The target is a TetR family transcriptional regulator C-terminal domain-containing protein from an unclassified Streptomyces.

Target sequence: MFYGTLDAEAPDPLRLFQLMVDHAEFNVTQPGLAQMYALLAAEACNEEHPAHAYFRDRYDRVVGFIERCLRHGVANGALRQGIDCNAVAREILAVSDGFQLQWGLSGGHWDMPGALRGYLDRLARTLTTDGRGLAVDS

Starting nanobody, numbered sequentially along the chain like the target: QVQLQESGGGLVQAGGSLRLSCAASGSIESFISIGWYRQAPGKQRELVAVIKPSKIEYADSVKGRFTISRDNAKNTVYLQMDSLRPEDTAVYYCNAFRFLDDVTDYWGQGTQVTVSS

Predicted structure:
Amino acid sequence: MFYGTLDAEAPDPLRLFQLMVDHAEFNVTQPGLAQMYALLAAEACNEEHPAHAYFRDRYDRVVGFIERCLRHGVANGALRQGIDCNAVAREILAVSDGFQLQWGLSGGHWDMPGALRGYLDRLARTLTTDGRGLAVDS
Amino acid sequence: QVQLQESGGGLVQAGGSLRLSCAASGSIESFISIGWYRQAPGKQRELVAVIKPSKIEYADSVKGRFTISRDNAKNTVYLQMDSLRPEDTAVYYCNAFRFLDDVTDYWGQGTQVTVSS
Repeated sequence: MFYGTLDAEAPDPLRLFQLMVDHAEFNVTQPGLAQMYALLAAEACNEEHPAHAYFRDRYDRVVGFIERCLRHGVANGALRQGIDCNAVAREILAVSDGFQLQWGLSGGHWDMPGALRGYLDRLARTLTTDGRGLAVDS
Repeated sequence: QVQLQESGGGLVQAGGSLRLSCAASGSIESFISIGWYRQAPGKQRELVAVIKPSKIEYADSVKGRFTISRDNAKNTVYLQMDSLRPEDTAVYYCNAFRFLDDVTDYWGQGTQVTVSS
């Protein structure tokens, strides 16, 4: 009866991409929290920062989760063979972080979730075996 | 760790109504999205209804018949299902997504809805 058993399966990659857009939409409603995380993560790049291990481990877990979803899509034929899933996962997170930074610097005057959706849609079209994207049918 | 518990499933005649509940063990205000999926025998799990930060989305097959809502004080999400059809027969799952320290995708165990003709 516990959700933990269902949590063992990685979501399909296009569902993951939609969830990341949803997360971006949530972040623009929580600007203080999002800005706080961005600031702390940048400072924590210093190995002596008390939060260094926390942010390092968090980034490893998030990259690992994205990578696992991509590998699941490759294994079930939704995504093409030959994808460097770790590299793609890191790219996705890097773009998401970069867009969050640009949004913060804009004073919230940029459609960051829409930009992220556009990026993930284009990426999906290069990864999927049938060339489909994130679009309306996601 | 969050637990999702569905209730309200059962057997109902075509044209009837059911209300499903999903009780969360913690605040549902922290979830980025929360909603319902269903899976009929031999079919893939499909979206039914989801509350997102900027909108509520419904599958085309249930628009106008199903209504999702939430009660933050009770940490509960509801699916009101009206004008039920035999094609709505499925196991209905509560799903919630949160992105804090981890990307976490929570699922309930499911509740059976059976619509008889």

All structures and binding effects here were predicted, not measured, and may be mistaken.

The first design made two mutations in the binder's CDR3 loop, F99Y and D101T. The starting nanobody could not be placed reliably on the target, so neither old residue had known partners. The pair was expected to hurt binding. The placement remained uncertain, leaving no contacts to explain the result.

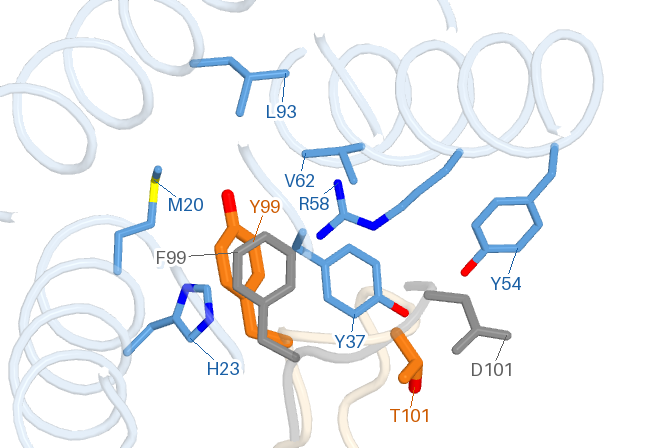
F99Y and D101T near the target's M20, H23, Y54 and R58, with old side chains in gray, new ones in orange and target residues in blue. Throughout, dashed lines are the polar contacts of just the one model drawn; the text goes by what most predictions agree on, which may be fewer bonds.

Next came F31I and I32F in CDR1, with F97M in CDR3, again at positions whose contacts were unknown. These too were expected to hurt. No dependable binding mode emerged, and the blame could not be divided among them.

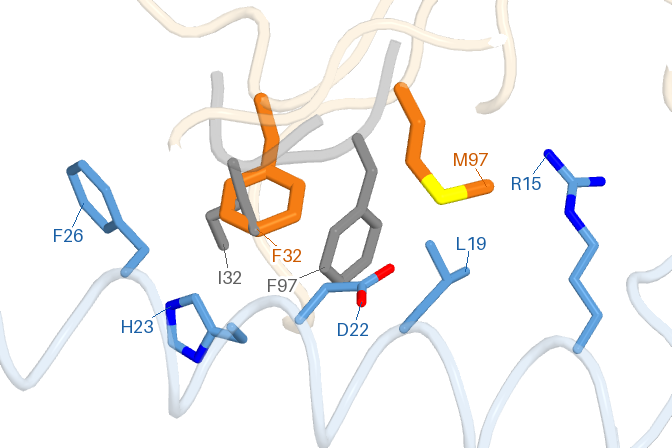
I32F and F97M with the target's L19, D22, H23 and F26.

I32V, tried alone, trimmed one carbon from that same unplaced CDR1 isoleucine. It was expected to help greatly, and this became the working design. The nanobody now had a well-defined position, with V32 resting against D22, H23 and F26 on a target helix. Valine keeps isoleucine's branched, nonpolar character in less space, so it may have let the loop settle where a longer side chain would crowd the helix.

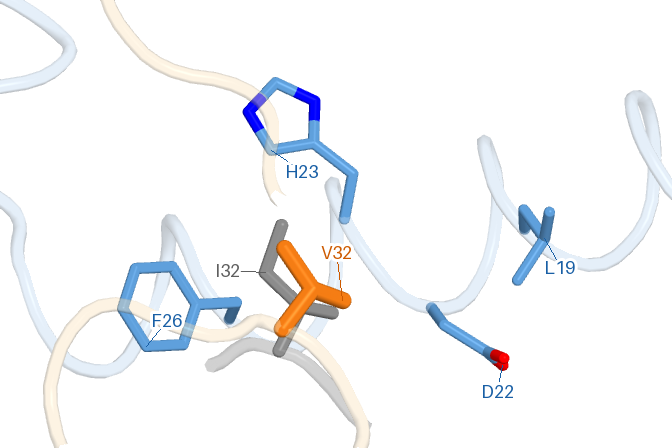
I32V with the target's L19, D22, H23 and F26.

F97L replaced a CDR3 ring that lay against the target's L19. This single mutation was expected to hurt badly. The binding mode became uncertain again, suggesting that hydrophobicity alone was insufficient here and that the size or flat shape of phenylalanine mattered.

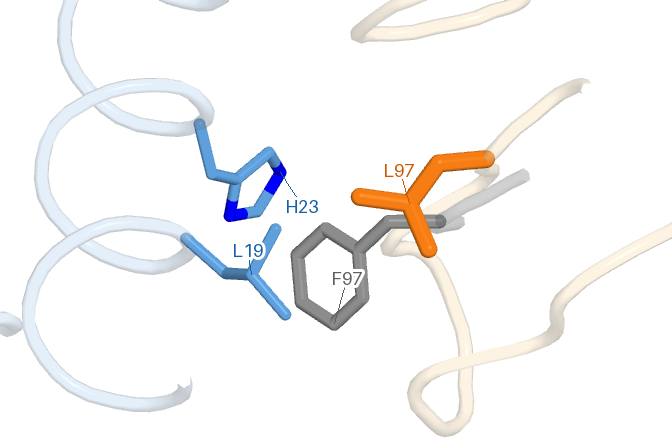
F97L beside the target's L19 and H23.

F31P and F99V were then combined. The binder's F31 only grazed the target's F26, while F99 sat against the target's H23 and V62. The expectation was that they would hurt considerably. P31 still grazed F26, but V99 touched H23 and F26 and fell short of V62. The nanobody shifted, drawing its V32 off H23 and bringing its E57 near the target's similarly charged E25. Either the smaller side chain at 99 or proline's constraint on CDR1 could have been responsible.

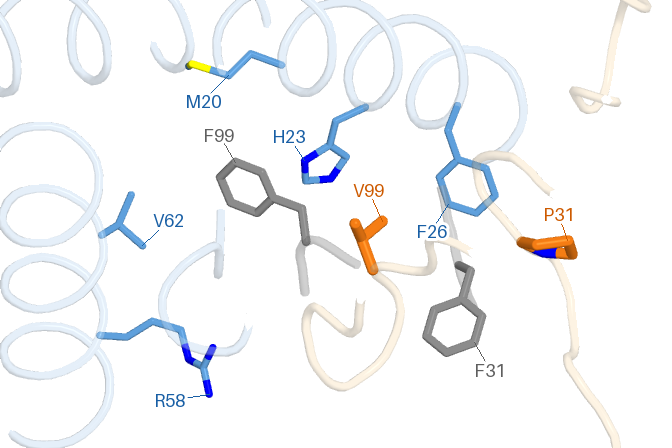
F99V and F31P with the target's H23, F26 and V62.

Another design carried S33E, F97I and F99P. In the binder, S33 of CDR1 brushed the target's L19, F97 leaned on it, and F99 met the target's H23 and V62. Together the mutations were expected to hurt severely. The nanobody could no longer be placed with confidence. Removing both rings was a plausible cause, though the added charge could not be ruled out.

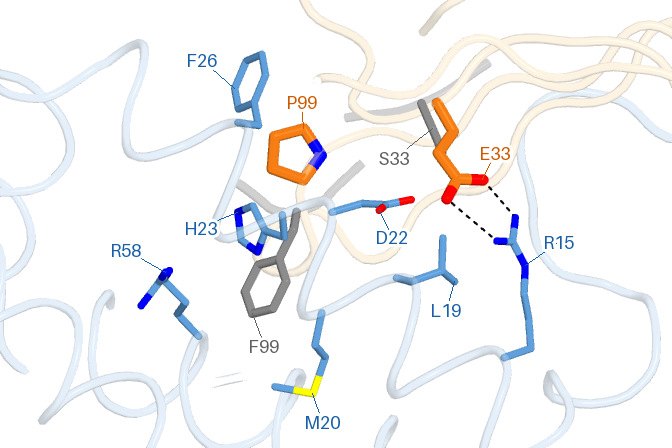
F99P and S33E with the target's L19, D22 and H23.

S54R in CDR2 was paired with V103I in CDR3. The serine had hydrogen-bonded to the target's E25, and the valine had rested on the target's V62 and F65. This pair was expected to help, and both mutations entered the working design. R54 formed a salt bridge with E25 and lay along the target's T29, while I103 kept the valine's partners. Arginine's charge and reach suit an exposed glutamate, and isoleucine may have covered the hydrophobic patch more fully, but neither was tested alone.

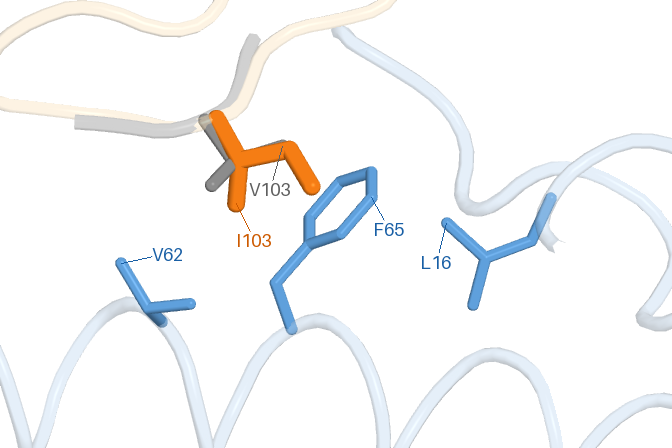
V103I with the target's L16, V62 and F65.

F99W enlarged the binder's ring next to the target's H23 and V62. It was expected to make little difference, and the working design kept F99. Tryptophan held those partners and reached the target's M20 and L93. Nearby, the binder's D101 gained a hydrogen bond to the target's Y54 but lost a backbone hydrogen bond to R61. The site apparently had room for a larger aromatic group, although touching more of the target brought no net predicted gain.

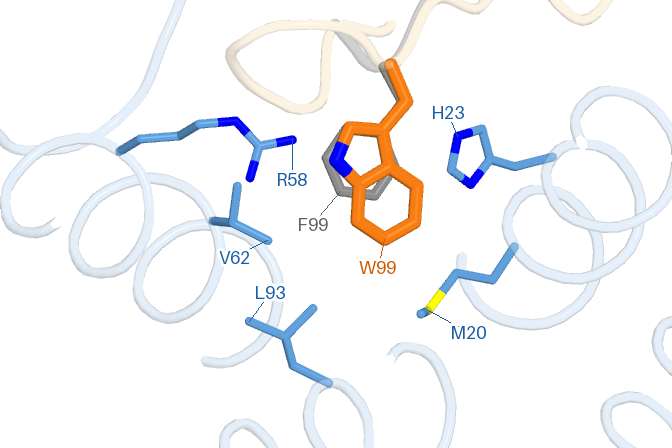
F99W among the target's M20, H23, V62 and L93.

N95T, F97V and F99D all altered CDR3. N95 had hydrogen-bonded to the target's R15, F97 had covered L19, and F99 had contacted H23 and V62. The combination was expected to hurt a great deal. T95 held no lasting contact, V97 hardly reached L19, and D99 hydrogen-bonded to H23 while leaving V62. The nanobody moved, and its framework Y37 also let go of R15. A new salt bridge from the binder's D101 to the target's R58 seemingly could not offset the lost rings and hydrogen bonds.

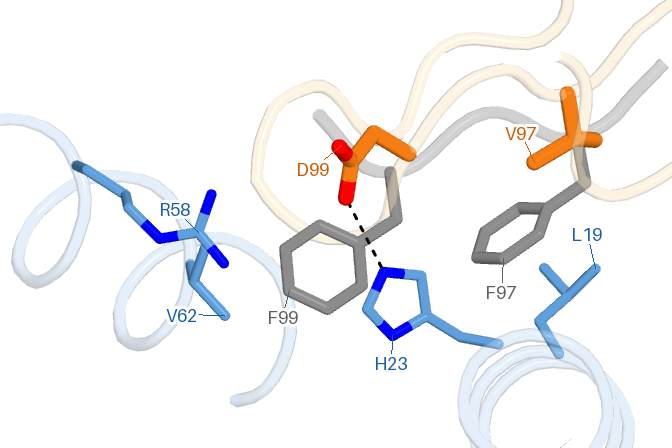
F99D and F97V with the target's L19, H23 and V62.

The next design brought together S30R in CDR1 and L100S and T104G in CDR3. S30 had skimmed the target's F26, L100 had made a backbone hydrogen bond to the target's R58, and T104 had no consistent partner. The set was expected to help, so all three joined the working design.

The new residues made only glancing contacts with the target: R30 with F26 and L33, S100 with R58, and G104 with F65. More happened elsewhere. The binder's R54 reached the target's V28, its D101 hydrogen-bonded to Y54, and its D105 settled against L19, although salt bridges from its K55 to D137 and its D102 to R61 disappeared. Smaller residues may have let CDR3 seat its other side chains better, but no one mutation could be credited.

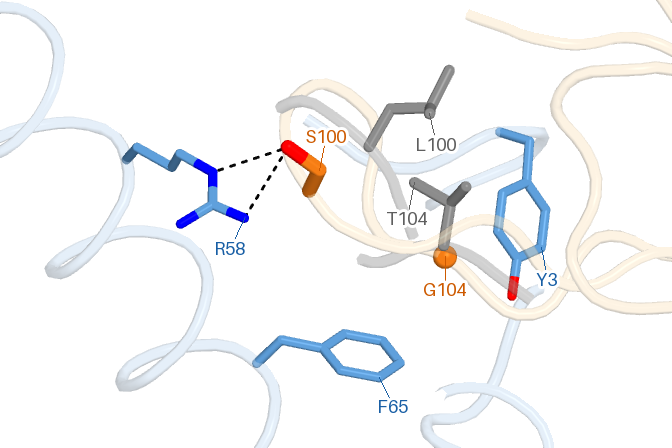
L100S and T104G with the target's Y3, R58 and F65.

P53K removed a CDR2 proline nestled against the target's E25 and F26, and the accompanying N95S shortened a hydrogen-bonding partner of the target's R15. They were expected to hurt markedly. S95 still bonded to R15, while K53 touched the target's F26 and T29. The binder's neighboring R54 lost both its E25 salt bridge and its contact with V28. Proline's rigidity may have been aiming that arginine, though N95S could also have contributed.

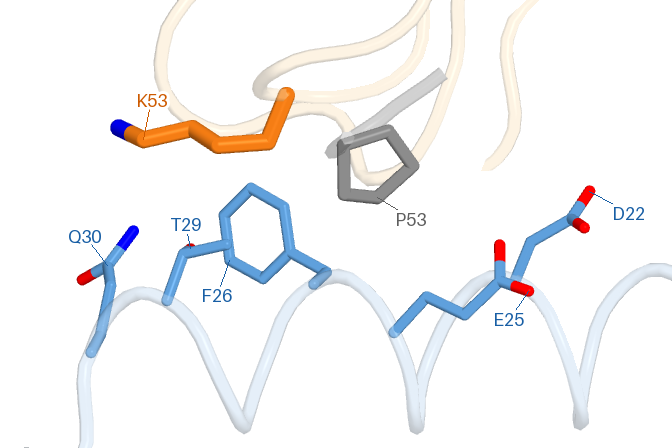
P53K with the target's E25, F26 and T29.

G104I put a branched side chain on the CDR3 glycine that lightly touched the target's F65. It was expected to hurt. I104 found no stable partner, the nanobody shifted, and its D105 came away from the target's L19, even as new polar contacts formed with the target's H23, R58 and R61. Like the earlier threonine, isoleucine offered the target nothing steady, which suggests that glycine's small size or backbone freedom suited the loop.

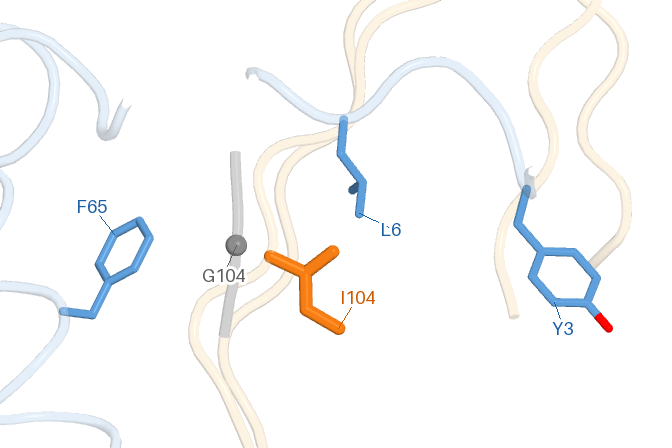
G104I with the target's Y3, L6 and F65.

F97S, I103W and D105I followed, all in CDR3. By now F97 spanned the target's L19 and F65, and I103 lay on V62 and F65. D105 touched the target's P11 and L19 and formed a salt bridge with R15. These mutations were expected to hurt substantially. S97 kept only L19, W103 extended to the target's M20 and I66, and I105 added F65 but could not pair with R15. The nanobody shifted, pulling its F99 off V62. The new hydrophobic contacts probably failed to replace the ring and the charge, and the bulky tryptophan may itself have displaced the loop.

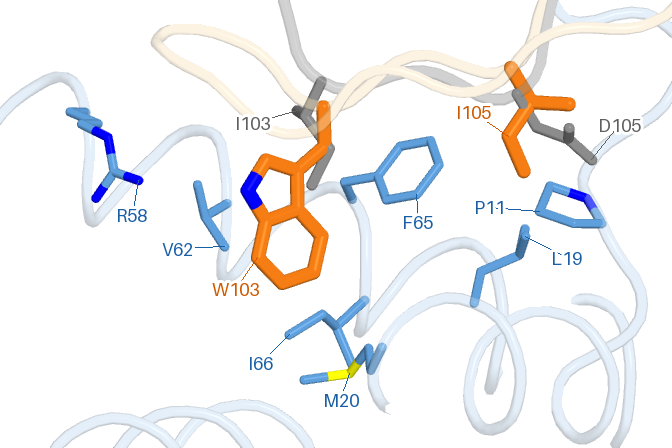
I103W and D105I with the target's P11, L19, V62 and F65.

F97L returned alongside G104R and Y106H. The binder's F97 bridged the target's L19 and F65, G104 just reached F65, and Y106 had no regular contact. This design was also expected to hurt heavily. L97 touched only L19, H106 remained unengaged, and R104 lay on F65 with its positive charge close to the target's R68. As the nanobody moved, its F99 left V62 and its D101 loosened from the target's Y54 and R61. Repulsion may have added to the cost, but F97L had already been very damaging alone in an earlier prediction.

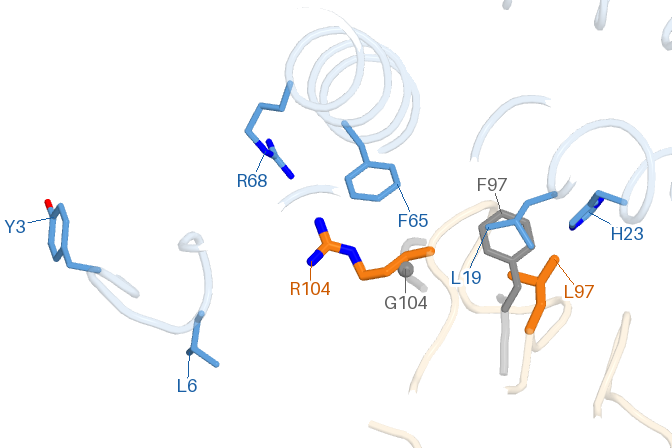
G104R and F97L with the target's L19, F65 and R68.

S33N was combined with F99D. The binder's S33 made slight contact with the target's L19 and D22, while F99 now fitted against M20, H23 and V62. The two were expected to hurt. N33 hydrogen-bonded to D22 and D99 to H23, but position 99 lost M20 and V62. Those hydrogen bonds probably did not repay the cost of putting a charge where a ring had covered nonpolar surface.

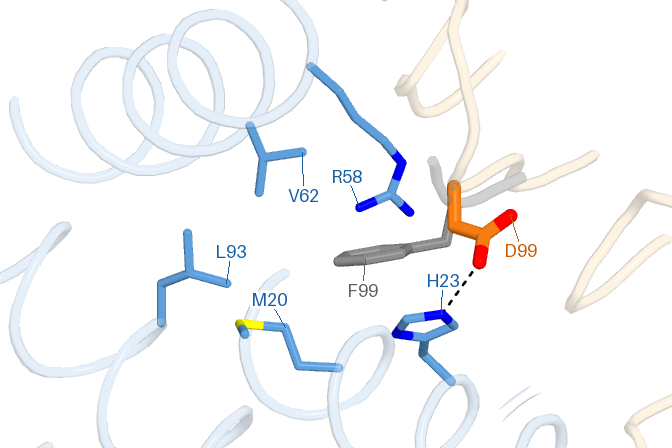
F99D with the target's M20, H23, R58 and V62.

F97L and F99M kept both CDR3 positions hydrophobic while removing the rings that touched the target's L19 and F65, and M20, H23 and V62, respectively. They were expected to hurt sharply. L97 lost F65, and M99 retained only H23 while adding a backbone hydrogen bond to the target's R58. The binder's D101 lost its hold on the target's Y54 and its backbone bond to R61. The rings may therefore have supported the surrounding loop as well, though methionine's own effect could not be separated from that of F97L.

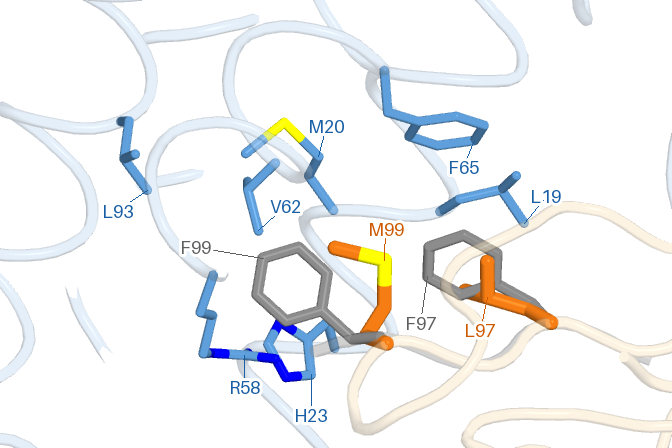
F99M and F97L with the target's L19, M20, H23, V62 and F65.

The best design overall carried S30R, I32V, S54R, L100S, V103I and T104G. It was predicted to bind far better than the starting nanobody, with a confidently modelled interface.

Final sequence: QVQLQESGGGLVQAGGSLRLSCAASGSIERFVSIGWYRQAPGKQRELVAVIKPRKIEYADSVKGRFTISRDNAKNTVYLQMDSLRPEDTAVYYCNAFRFSDDIGDYWGQGTQVTVSS

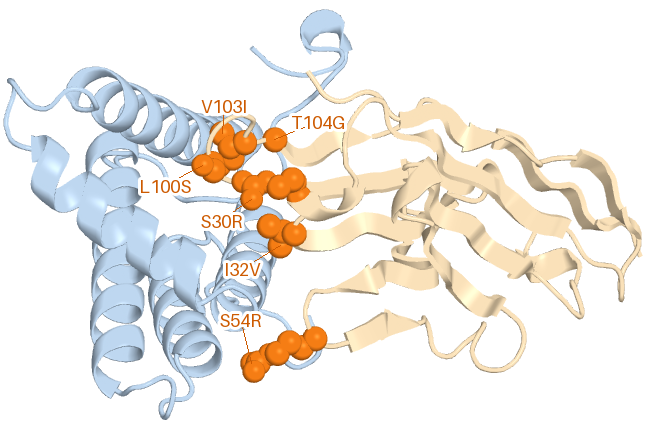
The whole final complex, with the target in pale blue, the binder in pale orange and side chains that differ from the start as orange spheres.

For this target, the predictions favor a binder that covers the helical surface formed by L19, M20, H23, F26, V62 and F65 with well-fitted nonpolar side chains. On the binder, that means a compact valine at 32, phenylalanine at 97, an aromatic ring at 99, where phenylalanine and tryptophan did about equally well, and a medium-sized branched residue such as isoleucine at 103. The evidence is most direct for positions 32 and 97, which were each changed alone with large effects.

Around that core, the predictions favor complementary polar groups. The binder's K52 and R54 pair with the target's D22 and E25, with a proline between them that may hold the loop's shape. The binder's Y37, N95, D105 and W107 surround the target's R15, and its D101 engages the target's Y54 and R61. Glycine is preferred at binder position 104.

The predictions argue against giving up the rings at 97 or 99, adding bulk at 104, and, less certainly, removing the charge at 105 or bringing like charges near the target's E25 or R68. New contacts tended to be a poor trade when they came at the expense of those already holding CDR2 and CDR3 on the target.